Side-chain swaps in a nanobody against a Fulvivirga response regulator

The target was a response regulator from Fulvivirga, possibly a single domain of it.

Target sequence: MTLDVIDKKSLKVVLIDDDDISSFIYRKIIEKSGVRSDHVKTFLKGEDGLNYLSNILSDTEEFPDLILLDINMPVMDGWGFLEAYGEKIWPNLEKRVVLCMLSSSVYQEDIKRAYSFTHVNDYVSKPLTTNTLEKLLAKHFGD

Starting nanobody, numbered sequentially like the target: EVQLVESGGGLVQAGGSLRLSCVASGITSLSHNMAWYRQPPGNERDWVATIVDDLLLYADSVKGRFTVSRDNAKNTLYLQMNSLEPEDTATYYCWDKKRRIWGQGTLVTVSS

Predicted structure:
Amino acid sequence: MTLDVIDKKSLKVVLIDDDDISSFIYRKIIEKSGVRSDHVKTFLKGEDGLNYLSNILSDTEEFPDLILLDINMPVMDGWGFLEAYGEKIWPNLEKRVVLCMLSSSVYQEDIKRAYSFTHVNDYVSKPLTTNTLEKLLAKHFGD
Amino acid sequence: EVQLVESGGGLVQAGGSLRLSCVASGITSLSHNMAWYRQPPGNERDWVATIVDDLLLYADSVKGRFTVSRDNAKNTLYLQMNSLEPEDTATYYCWDKKRRIWGQGTLVTVSS
Repeated sequence: MTLDVIDKKSLKVVLIDDDDISSFIYRKIIEKSGVRSDHVKTFLKGEDGLNYLSNILSDTEEFPDLILLDINMPVMDGWGFLEAYGEKIWPNLEKRVVLCMLSSSVYQEDIKRAYSFTHVNDYVSKPLTTNTLEKLLAKHFGD
Repeated sequence: EVQLVESGGGLVQAGGSLRLSCVASGITSLSHNMAWYRQPPGNERDWVATIVDDLLLYADSVKGRFTVSRDNAKNTLYLQMNSLEPEDTATYYCWDKKRRIWGQGTLVTVSS
């Protein structure tokens, strides 16, 4: 399916970031961009985010259009999430989903590793700002 | 219907060169996020190179020897492979991350 333009009010976003303060701020930024507050789900643990996505995999309407995934998380970090997502969710995914890594790392090796995954669509430097989010949405859901 | 078709594979001696092409049909332009993967005989598909807008990224095993590029007028993604080694033997696939489609693959065999 090729869905090149989407109304921001219809977008569903999952944010996975272990930092409570960052998650709160990023949720507000996402809501301010025009995404409905009931369309934003946040998870402080990668495993919880993965379990949620697995439970709704067959529900195309509920499944997120955008996943924002922090790399540095305890227990299941972003890389572990990408591996598990690729094994459990990606092969059965029925909808176009933009998966974007969030990282404070500028190391070329981290960027290279992220883009080695078939299911990674973008890599964005933290902190997520209003401007950065608007550019991300326009890039993947615009025109 | 959108299709990706790889070509340019074949048998080459170690140290040689090949240029692979991935032609996209059924679209007006290539996706900005495209990649090359390869599947060695009896193994899983491994990442080779990604092109994302102006950013070119390469697996360590091919860095300095392979170059990814695109020609938007021809809707074609290229992989120039130089200094080929027997370990480069694989079926090479192009991948469109936006559309989530694979090409059919083109076989590269590098003899020692």

Nothing was tested at the bench, so all structures and effects on binding are computed predictions.

The first mutant swapped binder Thr50 to Met, Leu57 to Tyr and Arg100 to Phe. Thr50 and Leu57, in CDR2, had lain against target Tyr115, with Thr50 hydrogen-bonding its backbone and Leu57 also reaching Lys112. Arg100, in CDR3, had touched target Trp90 and bonded the Leu93 backbone. Predicted binding worsened greatly relative to the starting design, which remained the parent. The mutant could not be placed reliably, and no single swap could be blamed.

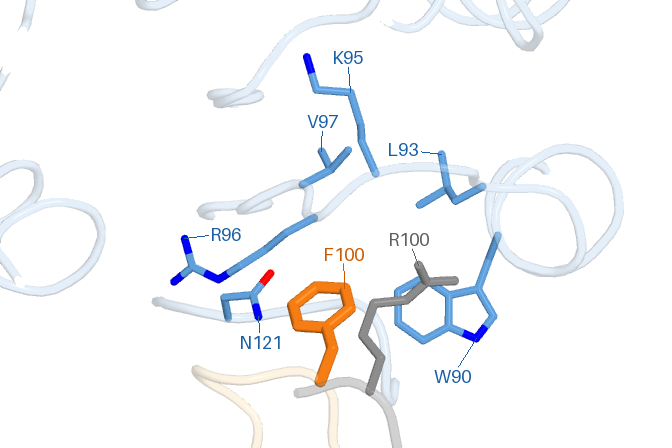
Binder Arg100 to Phe near target Trp90 and Leu93, with the old side chain gray, the new one orange and target residues blue. These views use one predicted model apiece and draw its polar contacts as dashes; a bond that most other predictions lack is treated as absent in the text.

The next mutant combined Tyr58 to Gln, Trp95 to Glu and Lys97 to Tyr. Tyr58 had grazed target Lys112. In CDR3, Trp95 had rested against target Trp90 and Thr118, and Lys97 had hydrogen-bonded the target backbone at Tyr115, Phe117 and Val120. This variant was predicted to be a far weaker binder than the parent. Its position was uncertain, plausibly because both CDR3 anchors were gone.

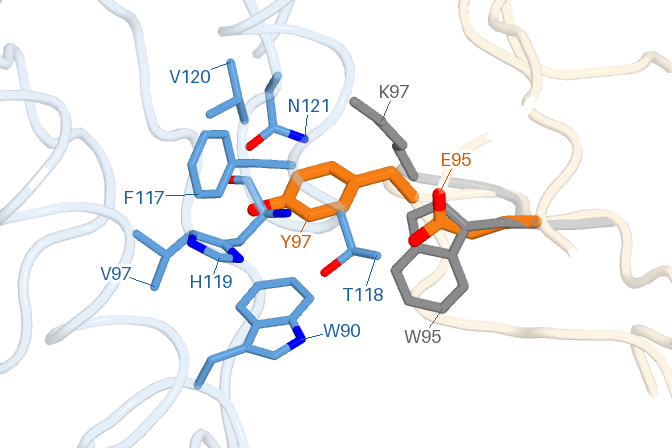
Lys97 to Tyr and Trp95 to Glu, laid onto the parent's pose, near target Trp90, Thr118 and Val120.

Asn33 to Ile changed a CDR1 residue that had hydrogen-bonded the backbone of target Asn121. Predicted affinity stood far below the parent's. Isoleucine, which cannot form that side-chain bond, only brushed Asn121, and the salt bridge from binder Asp53 to target Lys139 disappeared. In this setting, little seemed to compensate for those losses.

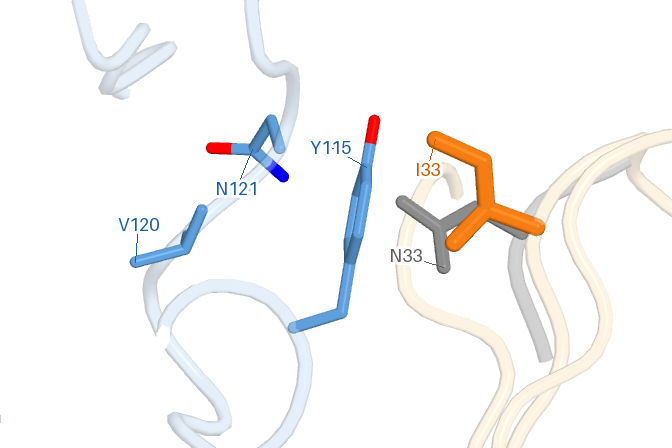
Asn33 to Ile beside target Tyr115 and Asn121.

Val52 to Asp altered a CDR2 residue that had leaned on target Tyr115. With this swap, the modelled association seemed to improve, and the mutant became the parent. Asp52 kept the contact, added a hydrogen bond to Tyr115 and took over the Lys139 salt bridge from binder Asp53, while binder Leu55 also met Tyr115. These gains apparently outweighed a lost backbone bond from binder Thr50 and the nearby negative charge of target Asp122.

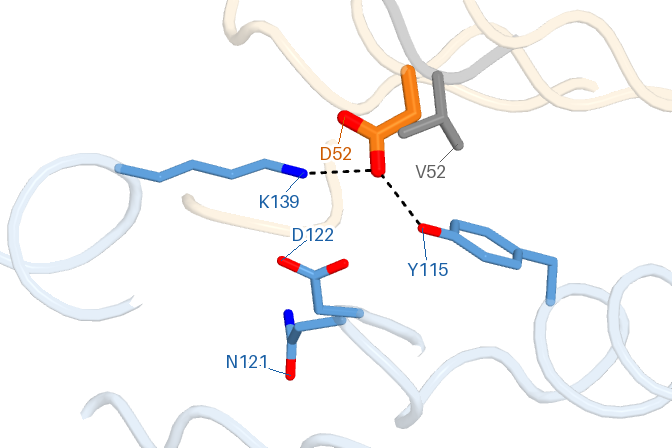
Val52 to Asp among target Tyr115, Asp122 and Lys139.

Thr50 to Ser, Leu57 to Gly, Lys97 to Val and Arg100 to Leu came together. The first pair had covered target Tyr115, with Leu57 also touching Ile111 and Lys112, and the second had bonded the target backbone. The mutant was predicted to bind far less tightly than the parent. No dependable complex emerged, perhaps because nonpolar surface and hydrogen-bond donors were removed at once.

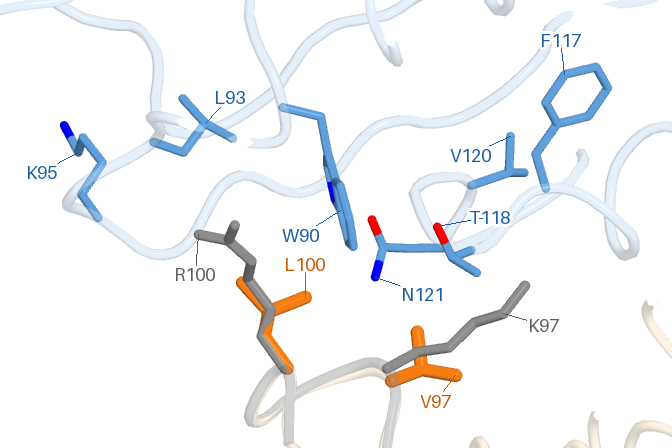
Lys97 to Val and Arg100 to Leu, laid onto the parent's pose, near target Leu93, Phe117 and Val120.

Another mutant carried Thr50 to Leu, Asp52 to Ser, Leu57 to Pro and Trp95 to Phe. The CDR2 residues had surrounded target Tyr115, and Trp95 had bonded the target Thr118 backbone. Computed binding worsened sharply. The placement was unreliable, although serine cannot form Asp52's salt bridge and phenylalanine lacks tryptophan's ring NH, so either loss could have contributed.

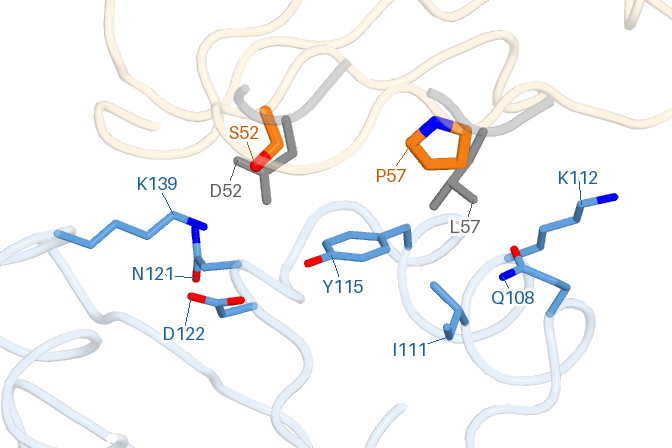
Asp52 to Ser and Leu57 to Pro near target Ile111, Tyr115 and Lys139.

Asp52 to Asn, Leu57 to Arg and Arg100 to Lys replaced residues that had engaged target Lys139, Lys112 and Leu93, respectively. The variant was a much weaker predicted binder than the parent. It had no well-defined pose, but removing an acid and adding a base near target lysines may have been unfavorable.

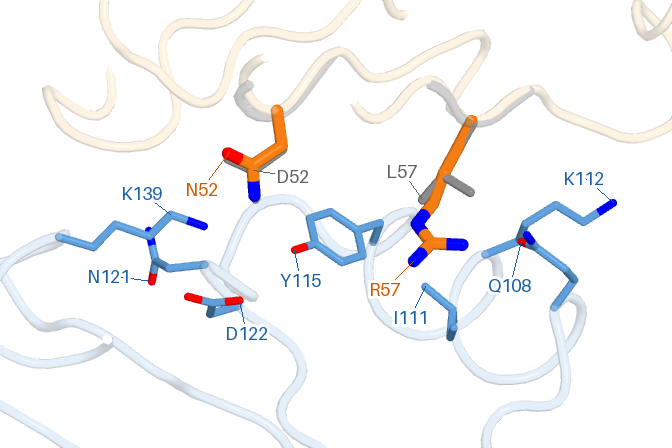
Leu57 to Arg and Asp52 to Asn, laid onto the parent's pose, near target Lys112, Tyr115 and Lys139.

Asn33 to Ile was then made in the Asp52 parent, where Asn33 still bonded the target Asn121 backbone. Predicted affinity stood below the parent's, though by less than when this swap was first tried. Ile33 now settled against target Tyr115 and Asn121, which may have partly repaid the missing hydrogen bond.

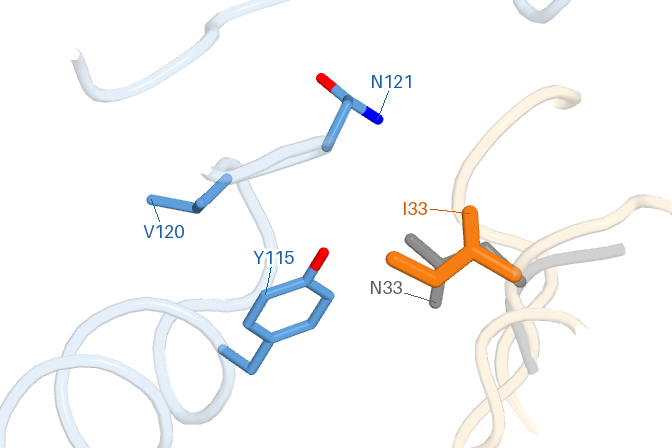
Asn33 to Ile near target Tyr115, Val120 and Asn121.

Asp52 to Phe, Leu55 to Ile, Leu57 to Tyr and Lys97 to Leu changed residues that had all contacted target Tyr115. The modelled association seemed to deteriorate severely. The binding position was unresolved, and the replacement of charged Asp52 and Lys97 with nonpolar residues was a plausible cause.

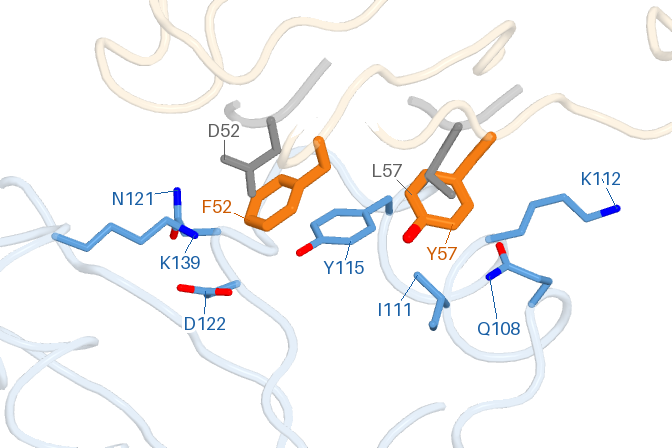
Asp52 to Phe and Leu57 to Tyr near target Lys112, Tyr115 and Lys139.

The following mutant joined Asp52 to Gly, Leu55 to Tyr, Leu57 to Phe and Arg100 to Ser. The CDR2 residues had flanked target Tyr115, and Arg100 had bonded the backbone of target Trp90 and Leu93. It was expected to bind much less tightly than the parent. Tyr55 and Phe57 stayed against Tyr115, and Phe57 extended to target Gln108, but Gly52 and Ser100 made no lasting contact. Binder Asn33 and Lys97 also each lost a backbone bond, suggesting that the aromatic rings could not offset the polar losses.

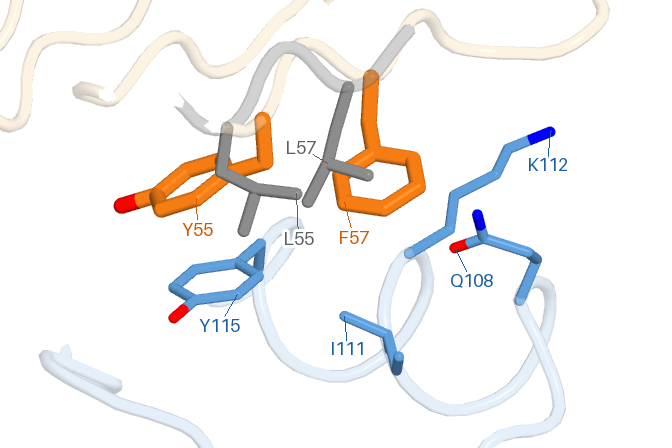
Leu57 to Phe and Leu55 to Tyr beside target Gln108, Ile111, Lys112 and Tyr115.

Lys97 to Gln was tested alone, at the residue bonded to the backbone of target Tyr115, Phe117 and Val120. Predicted binding worsened greatly. Gln97 bonded the backbone only at Thr118 and Val120, and binder Tyr37, Trp95 and Arg100 lost backbone bonds too. Lysine's charged amine probably suited this cluster of carbonyl oxygens better than a shorter, neutral amide, and may have steadied its neighbors.

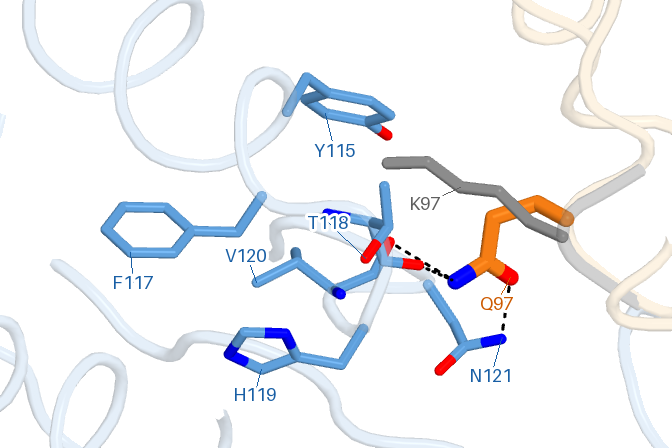
Lys97 to Gln near target Tyr115, Phe117, Thr118 and Val120.

Leu30 to Ile and His32 to Ile, in CDR1, accompanied Lys98 to Arg in CDR3. Only Lys98 had held a steady contact, lying against the like-charged target Arg96 and bonding it through the backbone. This variant was a stronger predicted binder and became the parent. Arg98 remained against Arg96 without the hydrogen bond, and neither isoleucine engaged the target. The contacts did not explain the gain.

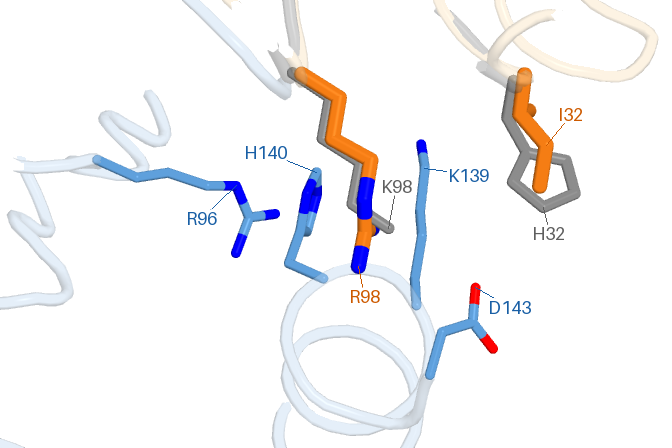
Lys98 to Arg and His32 to Ile near target Arg96, Lys139 and His140.

Asn33 to Thr, Leu57 to Phe and Arg100 to Pro followed. Asn33 had bonded the target backbone at Asn121 and Arg100 at Leu93 and Lys95, while Leu57 had touched target Ile111, Lys112 and Tyr115. Computed affinity stood far below the parent's. Phe57 kept leucine's partners, but Thr33 only skimmed target Asn121 and Lys139, and Pro100 retained just a contact with target Trp90. The lost hydrogen bonds were a likely cause.

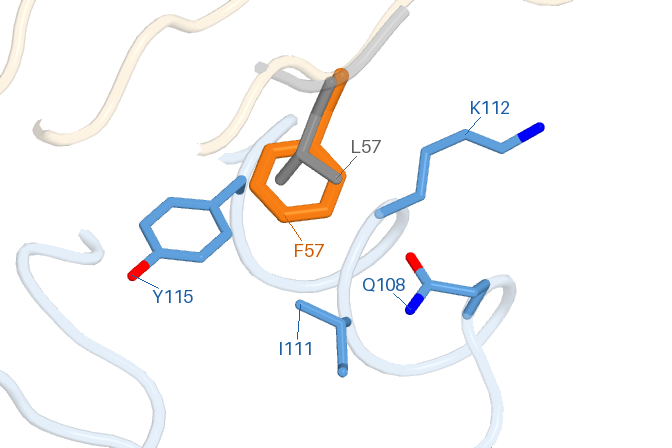
Leu57 to Phe beside target Ile111, Lys112 and Tyr115.

Ile32 to Phe enlarged a residue that had no consistent target contact. The modelled association seemed to hold, and the parent was retained. The ring reached target Lys139 and His140, but this extra contact apparently added little by itself.

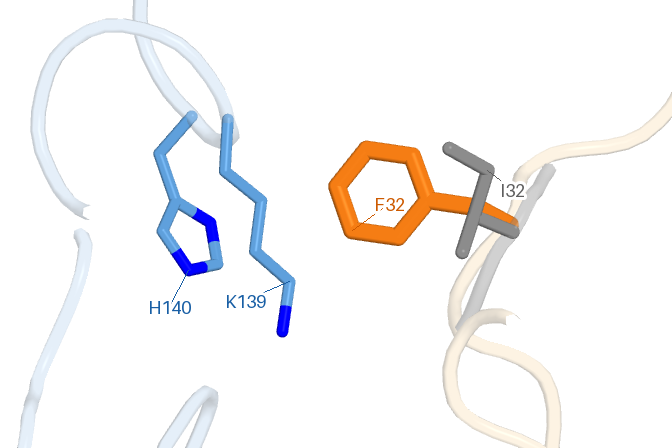
Ile32 to Phe beside target Lys139 and His140.

Asp52 to Asn, now alone, neutralized the residue paired with target Tyr115 and Lys139. The mutant was predicted to bind far less tightly than the parent. Asn52 still hydrogen-bonded both but could form no salt bridge. Because the side chains are similar in shape, the result pointed to the negative charge as the important feature.

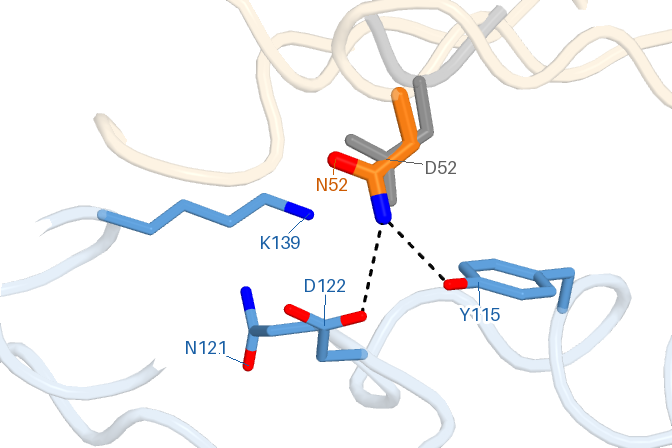
Asp52 to Asn among target Tyr115, Asp122 and Lys139.

Ile32 to Phe, Asn33 to Ile, Leu56 to Ile and Leu57 to Phe were then combined. Ile32 and Leu56 had made no steady contact, Asn33 had bonded target Asn121, and Leu57 had lain along the target helix bearing Tyr115. Predicted binding improved, and this mutant became the parent. Phe32 met target Lys139 and His140, Ile33 met Tyr115 and Asn121, Phe57 kept leucine's partners, and Ile56 stayed clear. Binder Trp47 and Thr50 gained contacts with Tyr115, while Leu55 lost its own. Closer enclosure of that tyrosine may have helped, but no single swap could be credited, and Ile33 alone had been unfavorable in earlier parents.

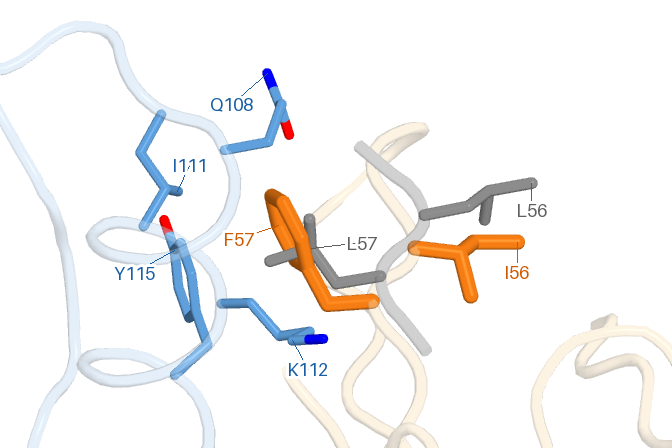
Leu57 to Phe and Leu56 to Ile near target Ile111, Lys112 and Tyr115.

Phe57 to Trp enlarged the ring resting on target Ile111, Lys112 and Tyr115. The variant was about equal to the parent in predicted binding and was not carried forward. Trp57 touched the same residues, suggesting room for a larger ring but no benefit from it.

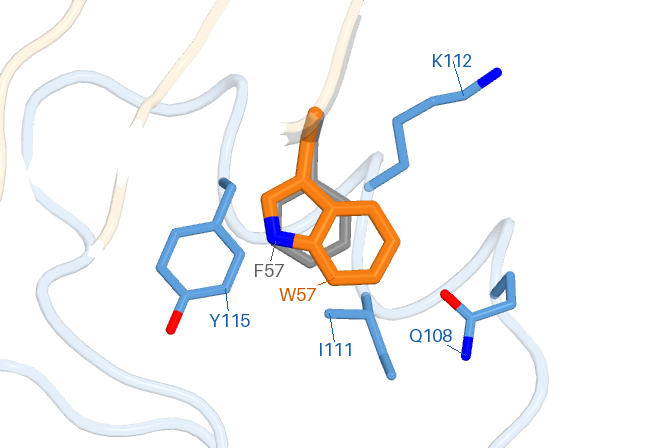
Phe57 to Trp beside target Ile111, Lys112 and Tyr115.

The best design differed from the start by Ile30, Phe32, Ile33, Asp52, Ile56, Phe57 and Arg98. It had a confidently modelled interface and was predicted to bind far better than the starting nanobody.

Final sequence: EVQLVESGGGLVQAGGSLRLSCVASGITSISFIMAWYRQPPGNERDWVATIDDDLIFYADSVKGRFTVSRDNAKNTLYLQMNSLEPEDTATYYCWDKRRRIWGQGTLVTVSS

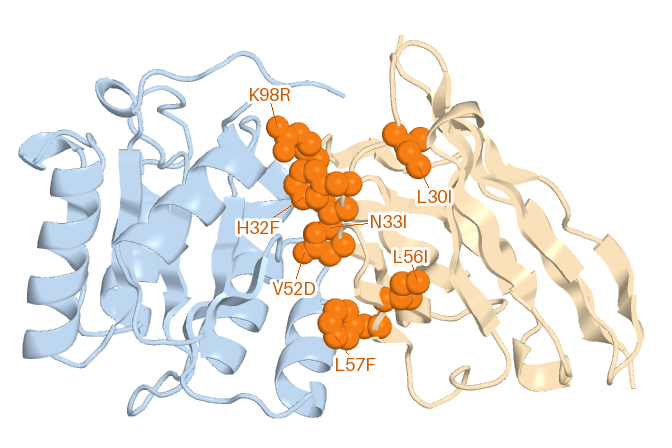
The whole final complex, with the target pale blue, the binder pale orange and side chains that differ from the start as orange spheres.

The predictions favored a binder that enclosed target Tyr115 and hydrogen-bonded the backbone of the loop after it. The clearest requirements were an acid at binder position 52, reaching target Tyr115 and Lys139, and lysine at position 97, facing the loop's carbonyls. Position 57 suited a large hydrophobic side chain, with phenylalanine and tryptophan about equal. Binder Trp95 and Arg100, near target Trp90 and Leu93, and Thr50, against Tyr115, appeared worth keeping, although they were only replaced alongside other swaps. Framework Tyr37, Trp47, Asp60 and Trp102 engaged target Lys112, Ser116 and Thr118 but were never varied. The predictions argued against neutralizing position 52 or 97, and against trading Asn33 for isoleucine on its own, a swap that was favorable only together with Phe32, Ile56 and Phe57.